The target is a TerD domain-containing protein from Vannella robusta.

Target sequence: MGHGFCLFSLLLQHKMPINLKKGGINLTKLQDSRGVGLSQIYIGLGWDMAPGNGNIDLDACIAGLGANDKLLADEWFVFYNNLTSPDRVSIVHNGDNKTGQGDGDDESINIDLTKIPPQVVKLLVIISMHDAQGKNFTQVQNAFFRIVDANTKQETHRLDLSAGQGGTTECLIFAEIVRDQGGWSIKPVCFSIPTLGALLGNLQG

Starting binder sequence: QRRRRSIFKRNPAIQKINREKLVAEMQFAKGYRRLKAAGDEEAAEELEAEYEETMAELEEELEEAKEEVLAQQ

Computed backbone of the complex, before any changes:
């Protein structure tokens, strides 16, 4: 089997209900303590560097996918270099501005789940190493993402990455947020890809 | 380094080069996959060599842009 097989094929497998690497961690609803579906959420990303490593910079990214598991349009990939979804309201990356929504977070993204157009059925929560210059996830410690209900400020979900998880790659899909019976649910993925460009090349139709 | 925002990351010229690198990576990944699926190993190798040349040129441009930013501090 050739070199270029595994990453593209594995990305395609995410169209199906798959028990992911975290073993037994299943789809969980995005809802508050009363069981009411969340409307506005904040996603925070944070990390530390392994001792002796400088200048590791991670980018939080969201990819909005349609039913075919492809980006609805290139502009549905939201990150530091494209700060908002095309409708300008559904997904907003906060850039380098710490507005007080994400204490301890290095990067953050606001999502209004109620305004996401019906053609977008899945959001990938992605981290990517900015300007890696030979660095990779073996040099990253204490990486995490968390979901906060923006209305109550309560953290509802958290995923901590094991030290060095992602290995010698520069890009990692943390989780999928998917439509589920009129609401939204999330499941961890923790799947590594060599680069962000390789991931995006597979997500374009 | 929780507040570490690279002066390069927000620079418009550097952002443009980074977008060009990302597009080149995307197009290579897509083209390479298609050529490998078609069994055209020679074309896949040629595409990879062209990609590596393009990235080397963009990395040079990136380094020049970073030097220019540092010179203006």
């Amino acid at each position: 089997m050739g070199h270029g097989f595994c990453l593209f094929s594995l990305l395609l497998q995410h169209k199906m209900p798959i028990n992911l690497k975290k073993g037994g961690i299943n789809l969980t609803k995005l809802q508050d303590s009363r069981g009411v579906g969340l409307s506005q959420i904040y996603i925070g990303l944070g990390w530390d560097m392994a001792p002796g490593n400088g200048n590791i910079d991670l980018d939080a990214c969201i990819a909005g996918l349609g039913a075919n598991d492809k980006l609805l349009a290139d502009e549905w990939f939201v990150f530091y270099n494209n700060l908002t979804s095309p409708d300008r309201v559904s997904i907003v990356h906060n850039g380098d501005n710490k507005t007080g929504q994400g204490d301890g977070d290095d990067e953050s993204i606001n999502i209004d789940l109620t305004k996401i157009p019906p053609q977008v059925v899945k959001l990938l929560v992605i981290i990517s190493m900015h300007d890696a210059q030979g660095k990779n996830f073996t040099q990253v410690q204490n990486a995490f993402f968390r979901i906060v209900d923006a209305n109550t400020k309560q953290e509802t979900h958290r995923l901590d990455l094991s030290a060095g998880q992602g290995g010698t790659t520069e890009c990692l899909i943390f989780a999928e947020i998917v439509r589920d019976q009129g609401g939204w649910s999330i499941k961890p993925v923790c799947f590594s890809i060599p680069t962000l460009g390789a991931l995006l090349g597979n997500l374009q139709g | 380094q929780r507040r570490r925002r690279s002066i390069f990351k927000r620079n418009p010229a550097i952002q443009k080069i980074n977008r060009e690198k990302l597009v080149a990576e995307m197009q290579f990944a897509k083209g390479y996959r298609r050529l490998k699926a078609a069994g055209d190993e020679e074309a896949a190798e040629e595409l990879e060599a062209e990609y590596e040349e393009t990235m080397a040129e963009l990395e040079e441009e990136l380094e020049e842009a970073k030097e220019e930013v540092l010179a203006q501090q």

All structures and binding effects described here are computational predictions, and none was measured experimentally.

## Variant 1: K9S+R34D

Once K9S+R34D is introduced, the predicted interaction with the target weakens sharply. In the starting design, which is the initial baseline, Lys9 of helix 1 forms salt bridges with target Asp57, Asp59 and Glu107 and lies against Tyr80 and His130. Binder Arg34 has no stable contact. The variant cannot be placed reliably, plausibly because serine lacks lysine's reach and charge.

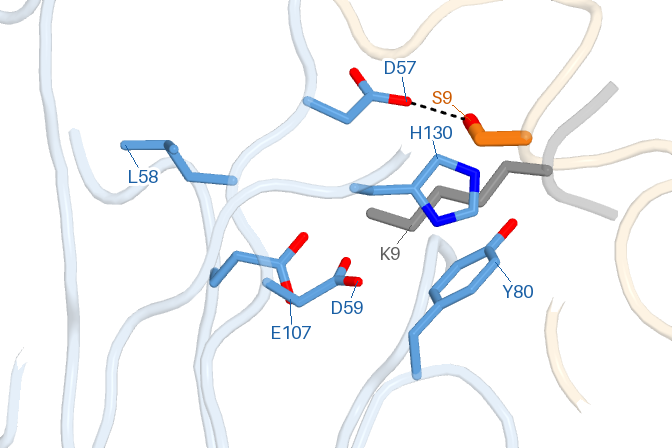
K9S near target Asp57, Asp59 and Glu107, with the old side chain in gray, the new in orange and target residues in blue. These views use one predicted model apiece and draw its polar contacts as dashes; some don't hold up in repeat predictions, and the text doesn't count them.

## Variant 2: K9V+E59N

K9V+E59N gives a large loss of predicted affinity, and no dependable binding geometry emerges. Valine cannot pair with the acidic cluster that receives Lys9. The second substitution shortens binder Glu59, which in the baseline hydrogen-bonds from helix 3 to target Gln133, so either change may contribute.

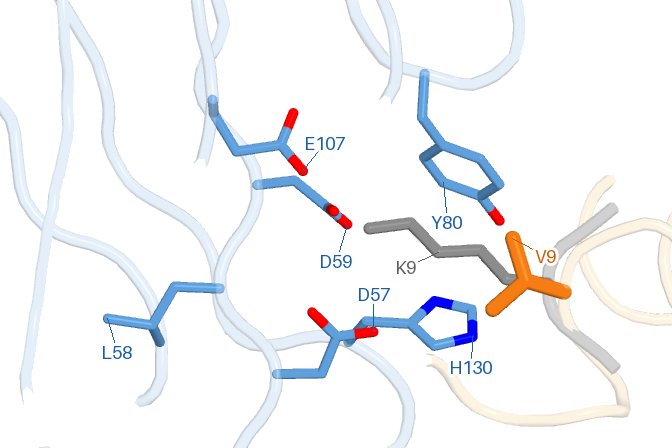
K9V near target Asp57, Asp59 and Glu107.

## Variant 3: K9Y+M26R

The main point about K9Y+M26R is that it weakens the modelled interaction. Tyr9 fills the lysine site and hydrogen-bonds to target Asp59, but forms no salt bridges. Binder Arg5 gains bridges to target Asp57 and Asp59, apparently without making up the loss. In helix 2, Arg26 retains methionine's contacts with target Gly197, Leu200 and Gln204.

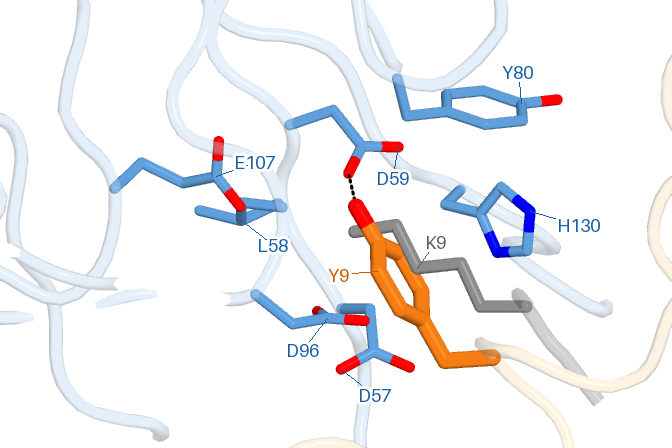
K9Y near target Asp57, Asp59, Tyr80 and His130.

## Variant 4: S6R+A29Y

In the S6R+A29Y variant, the binder's predicted hold on the target is stronger, and this design becomes the baseline. Arg6 reaches target Lys98, whereas serine had no lasting partner. Tyr29, in helix 2, meets target Ala198 as alanine did, but with a larger side chain. The binder also shifts, and its Glu25 gains a hydrogen bond to target Thr195. The benefit may come from this repositioning and cannot be assigned to either substitution alone.

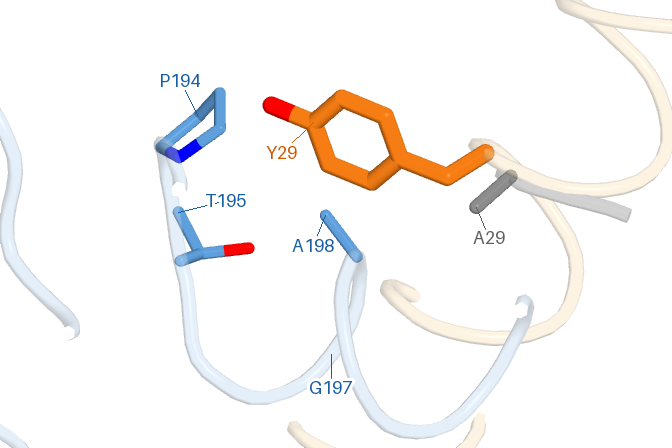
A29Y near target Thr195, Gly197 and Ala198.

## Variant 5: E59Q

Once E59Q is introduced, the computed interaction strengthens, and the substitution is carried forward. Binder Glu59 hydrogen-bonds to target Gln133 but sits near the like charge of Asp131. Glutamine, neutral and of similar size, bonds to both, probably turning a repulsion into an attraction. Binder Lys21 also gains a salt bridge to Asp131.

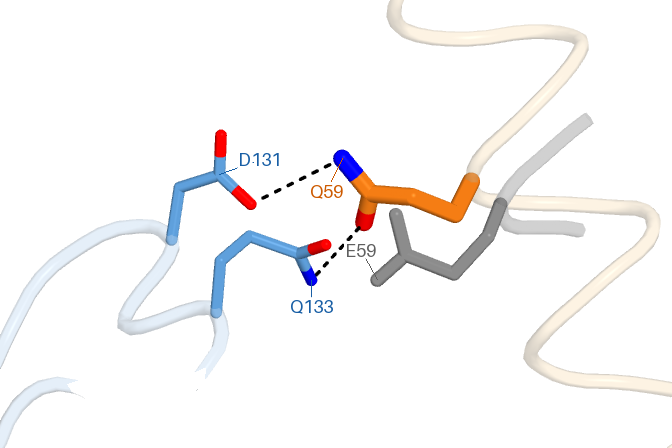
E59Q near target Asp131 and Gln133.

## Variant 6: R6N+Y29R

R6N+Y29R lowers predicted affinity. Position 6 only grazes the target's Asp96–Lys98 loop with either side chain. Tyr29 rests against target Thr195 and Ala198 in this baseline, whereas Arg29 meets only Ala198, and the salt bridge from binder Lys21 disappears. A ring may cover this surface better, although the two substitutions are not separated.

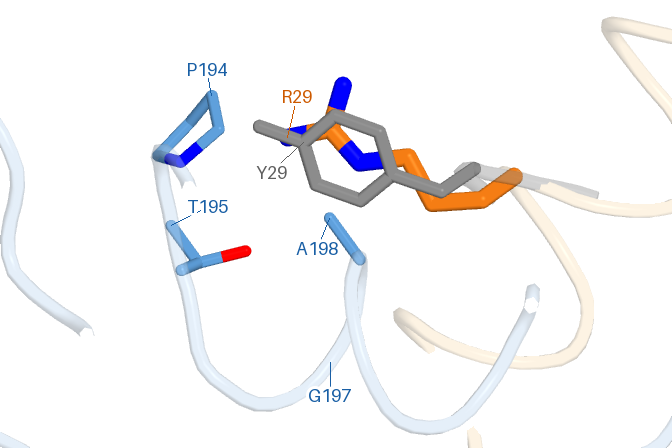
Y29R near target Thr195 and Ala198.

## Variant 7: R2P+Q59H

The net effect of R2P+Q59H is to weaken the predicted interaction. Proline removes the salt bridge between Arg2, at the start of helix 1, and target Asp106. Binder His59 keeps the hydrogen bond to target Gln133 but not the one to Asp131. Either loss could explain the result.

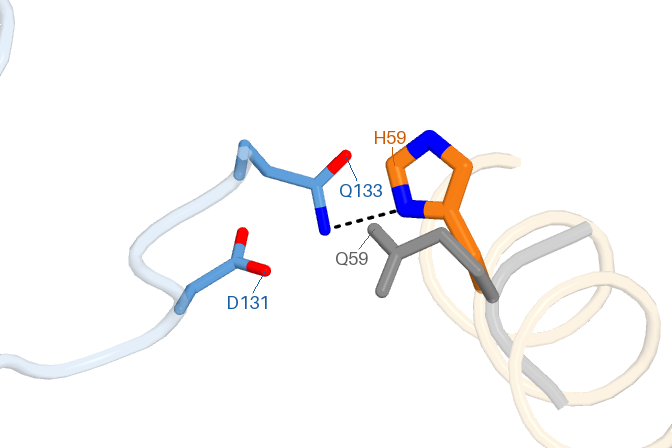
Q59H near target Asp131 and Gln133.

## Variant 8: E25L+K66I

In the E25L+K66I variant, the binder's modelled hold is much weaker, and its placement is uncertain. In the baseline, Glu25 of helix 2 hydrogen-bonds to target Thr195 and the Gly197 backbone, while Lys66 of helix 3 pairs with target Asp131. Hydrocarbon side chains can supply none of these bonds.

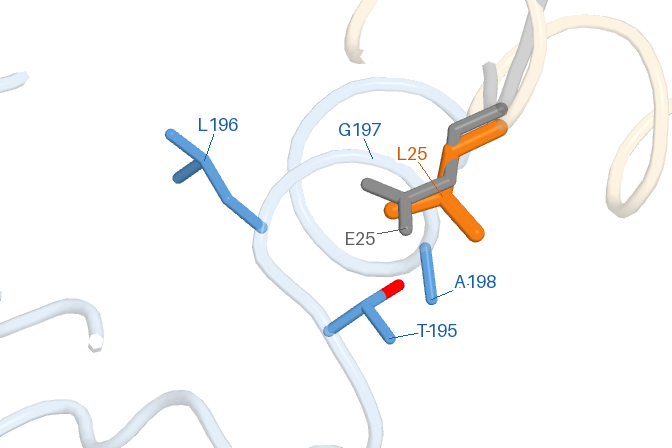
E25L near target Thr195 and Gly197, with the variant superimposed on the baseline pose.

## Variant 9: M26T+E45A

Once M26T+E45A is introduced, predicted binding strengthens, and both substitutions join the baseline. Met26 touches target Gly197, Leu200 and Gln204, whereas the smaller threonine touches only Leu200. Position 45, in helix 3, has no persistent target contact before or after. These contacts do not explain the gain.

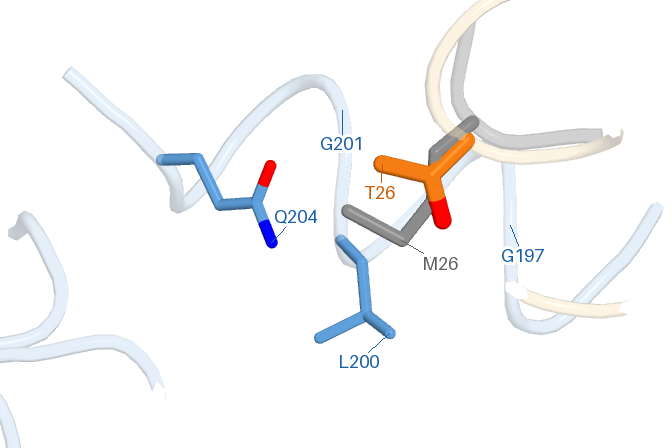
M26T near target Gly197, Leu200 and Gln204.

## Variant 10: K9H+N18F

K9H+N18F brings a loss of predicted affinity. His9 stays against target Tyr80 and His130 but forms no salt bridges, consistent with a shorter, largely uncharged side chain. In helix 2, Phe18 trades asparagine's hydrogen bond to Tyr80 for contact with target Tyr80, His130 and Asp131. Binder Lys21 loses its bridge to Asp131.

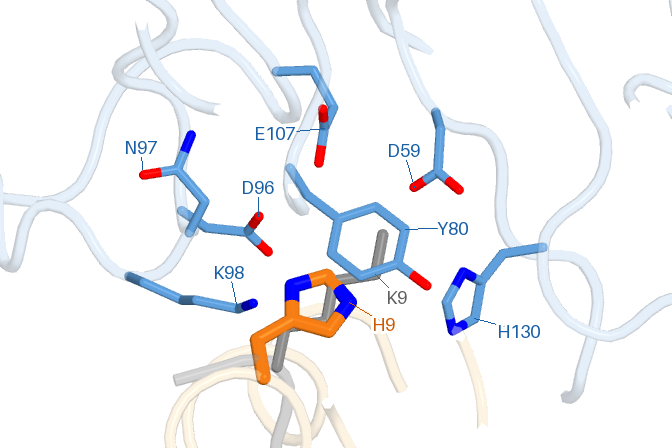
K9H near target Asp59, Tyr80, Glu107 and His130.

## Variant 11: K9H

The essential point about K9H alone is that it weakens the computed interaction. Histidine retains only the contact with target Tyr80, and a new salt bridge from binder Arg5 to target Asp59 does not compensate. This isolates the cost of replacing Lys9 and suggests that the acidic cluster needs a positive charge from this particular position.

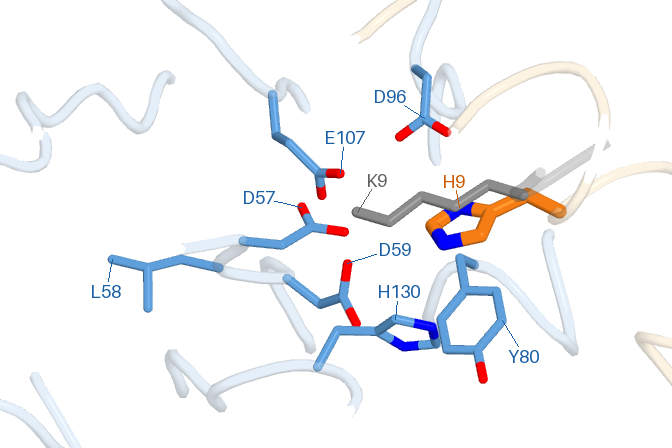
K9H near target Asp57, Asp59, Tyr80 and Glu107.

## Variant 12: K21Y

In the K21Y variant, the binder's predicted grip is weaker. Lys21, in helix 2, pairs with target Asp131, whereas tyrosine finds no consistent partner. Binder Gln59 also loses its hydrogen bonds to target Asp131 and Gln133, so the lysine may help organize this polar patch.

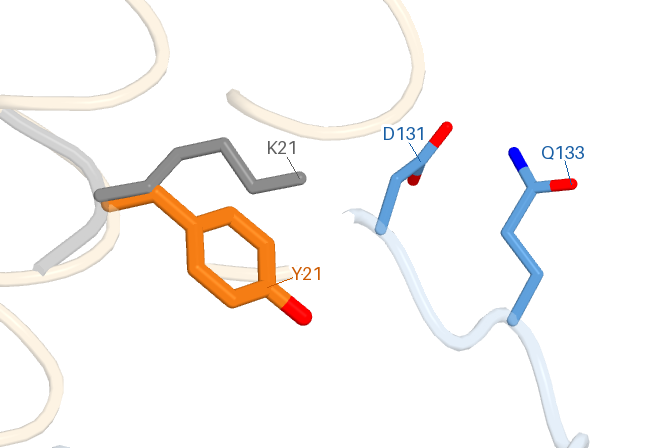
K21Y near target Asp131 and Gln133.

## Variant 13: R2K+N18F

Once R2K+N18F is introduced, the predicted interaction remains about the same, and the baseline is retained. Lys2 preserves the salt bridge to target Asp106. Phe18 gives up the hydrogen bond to target Tyr80 and settles against His130 and Asp131, while binder Lys21 and Gln59 lose their bonds to Asp131. The ring's new contacts may offset these losses.

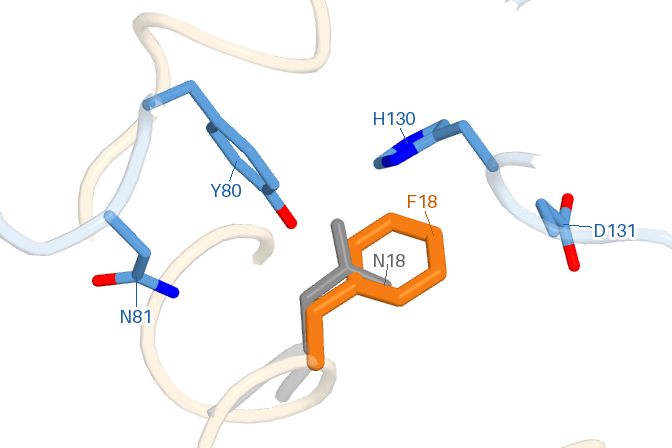
N18F near target Tyr80, His130 and Asp131.

## Variant 14: E25N+Q59F

E25N+Q59F reduces predicted affinity. Asn25 keeps the hydrogen bonds to target Thr195 and Gly197 and removes a like-charge approach to Glu170, though it fits less closely against Thr195. Binder Phe59 touches target Gln133 but cannot hydrogen-bond to it or to Asp131. That loss is a plausible cause, but position 25 may share responsibility.

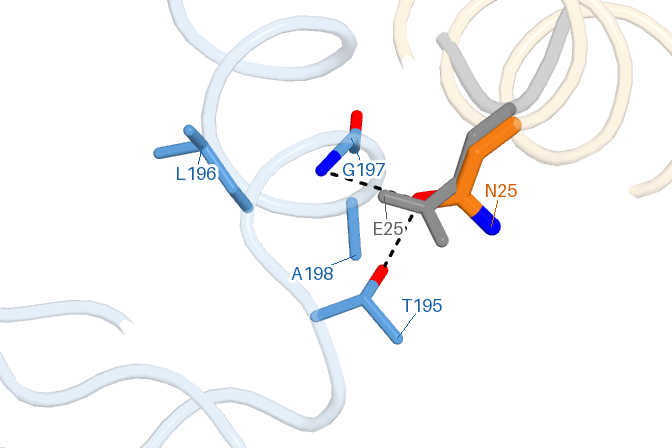
E25N near target Thr195 and Gly197.

## Variant 15: R2K

What matters about R2K alone is that it leaves the modelled interaction essentially unchanged, so the baseline keeps Arg2. Both side chains pair with target Asp106, suggesting that charge counts for more here than shape. The result also implies that N18F is roughly neutral in variant 13.

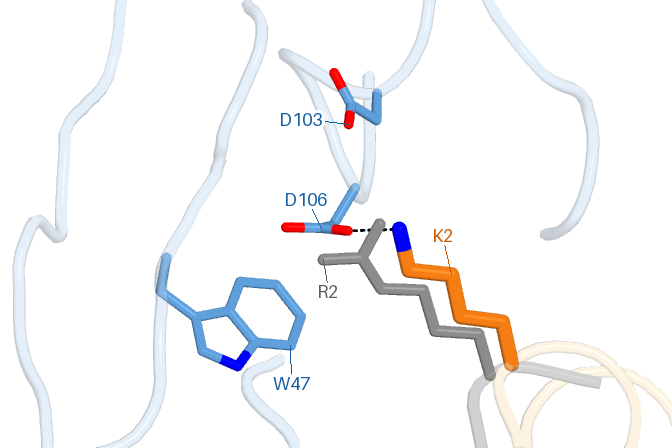
R2K near target Trp47, Asp103 and Asp106.

## Variant 16: R2G+K9N

In the R2G+K9N variant, the binder's computed hold is weaker. Gly2 only brushes target Trp47 and Asp106, and Asn9 makes faint contact with target Asp57, Tyr80 and His130. Both positions lose their salt bridges, which probably loosens helix 1 from this acidic surface.

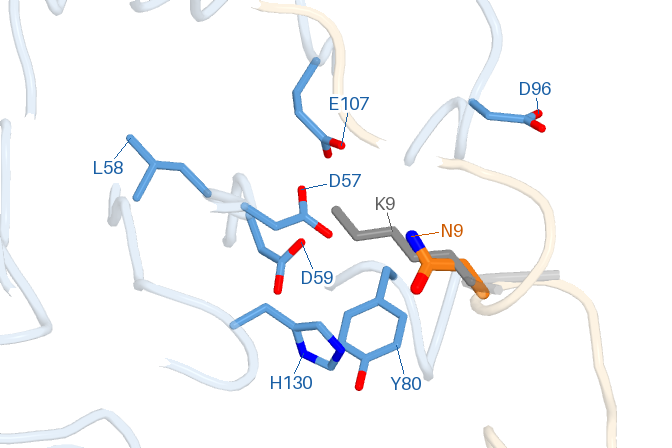
K9N near target Asp57, Tyr80 and His130.

## Variant 17: E25Q+T26Q

Once E25Q+T26Q is introduced, predicted binding weakens greatly. Gln25 keeps the hydrogen bond to the backbone of target Gly197 but loses the one to Thr195. Gln26 retains contact with target Leu200 and adds Gly197 and a hydrogen bond to Gln204. The lost bond or the added bulk may be responsible, but the contacts scarcely account for so large a decline.

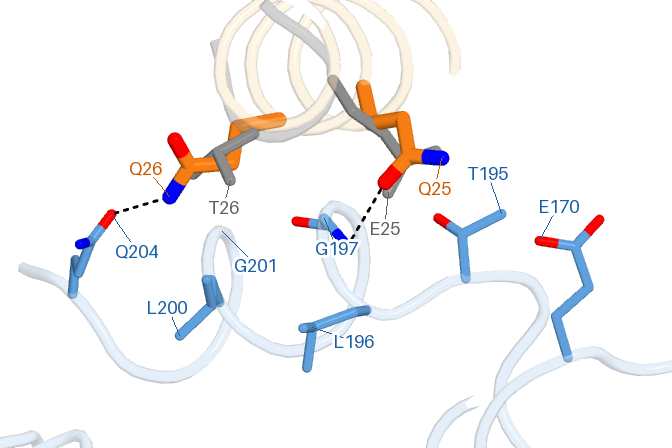
E25Q+T26Q near target Thr195, Gly197, Leu200 and Gln204.

## What the target wants from a binder

The best design overall is variant 9, which carries S6R+M26T+A29Y+E45A+E59Q. It is predicted to bind far better than the starting design, and its interface is modelled with confidence.

Final binder sequence: QRRRRRIFKRNPAIQKINREKLVAETQFYKGYRRLKAAGDEEAAAELEAEYEETMAELQEELEEAKEEVLAQQ

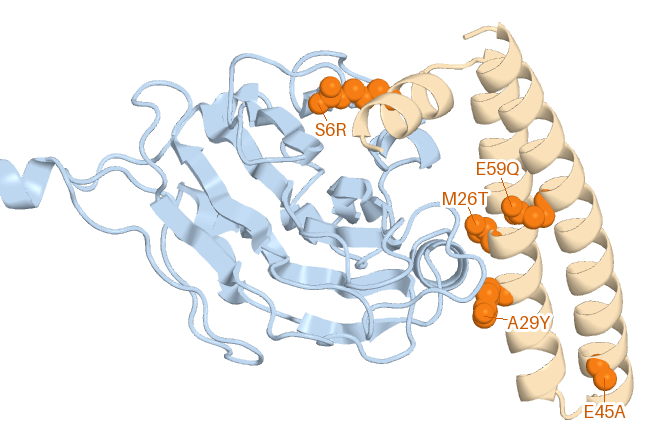
The final complex, with the target in pale blue, the binder in pale orange and side chains that differ from the start as orange spheres.

The predictions favor positive charge on helix 1, above all Lys9 against target Asp57, Asp59 and Glu107. Every variant that replaces it fares worse, although only histidine is tested alone. Either arginine or lysine serves at position 2, opposite target Asp106.

Around target Asp131 and Gln133, they favor lysine at binder position 21 and a neutral amide at position 59, where glutamine outperforms glutamate and variants with rings do worse. Binder Lys66 adds a further salt bridge, but its contribution is not isolated.

Along helix 2, Leu22 supplies hydrophobic contact with target Phe79, Leu196 and Leu200 and is never varied. The favored designs keep Glu25 bonded to target Thr195 and Gly197 despite the nearby Glu170, with a small Thr26 against Leu200 and an aromatic Tyr29 over Ala198. These last three preferences rest on paired substitutions and are less certain.

The predictions thus argue against removing the positive charges that face the target's acidic residues, placing an acid at position 59, or replacing well-paired polar side chains with hydrophobic ones that offer no contact in return.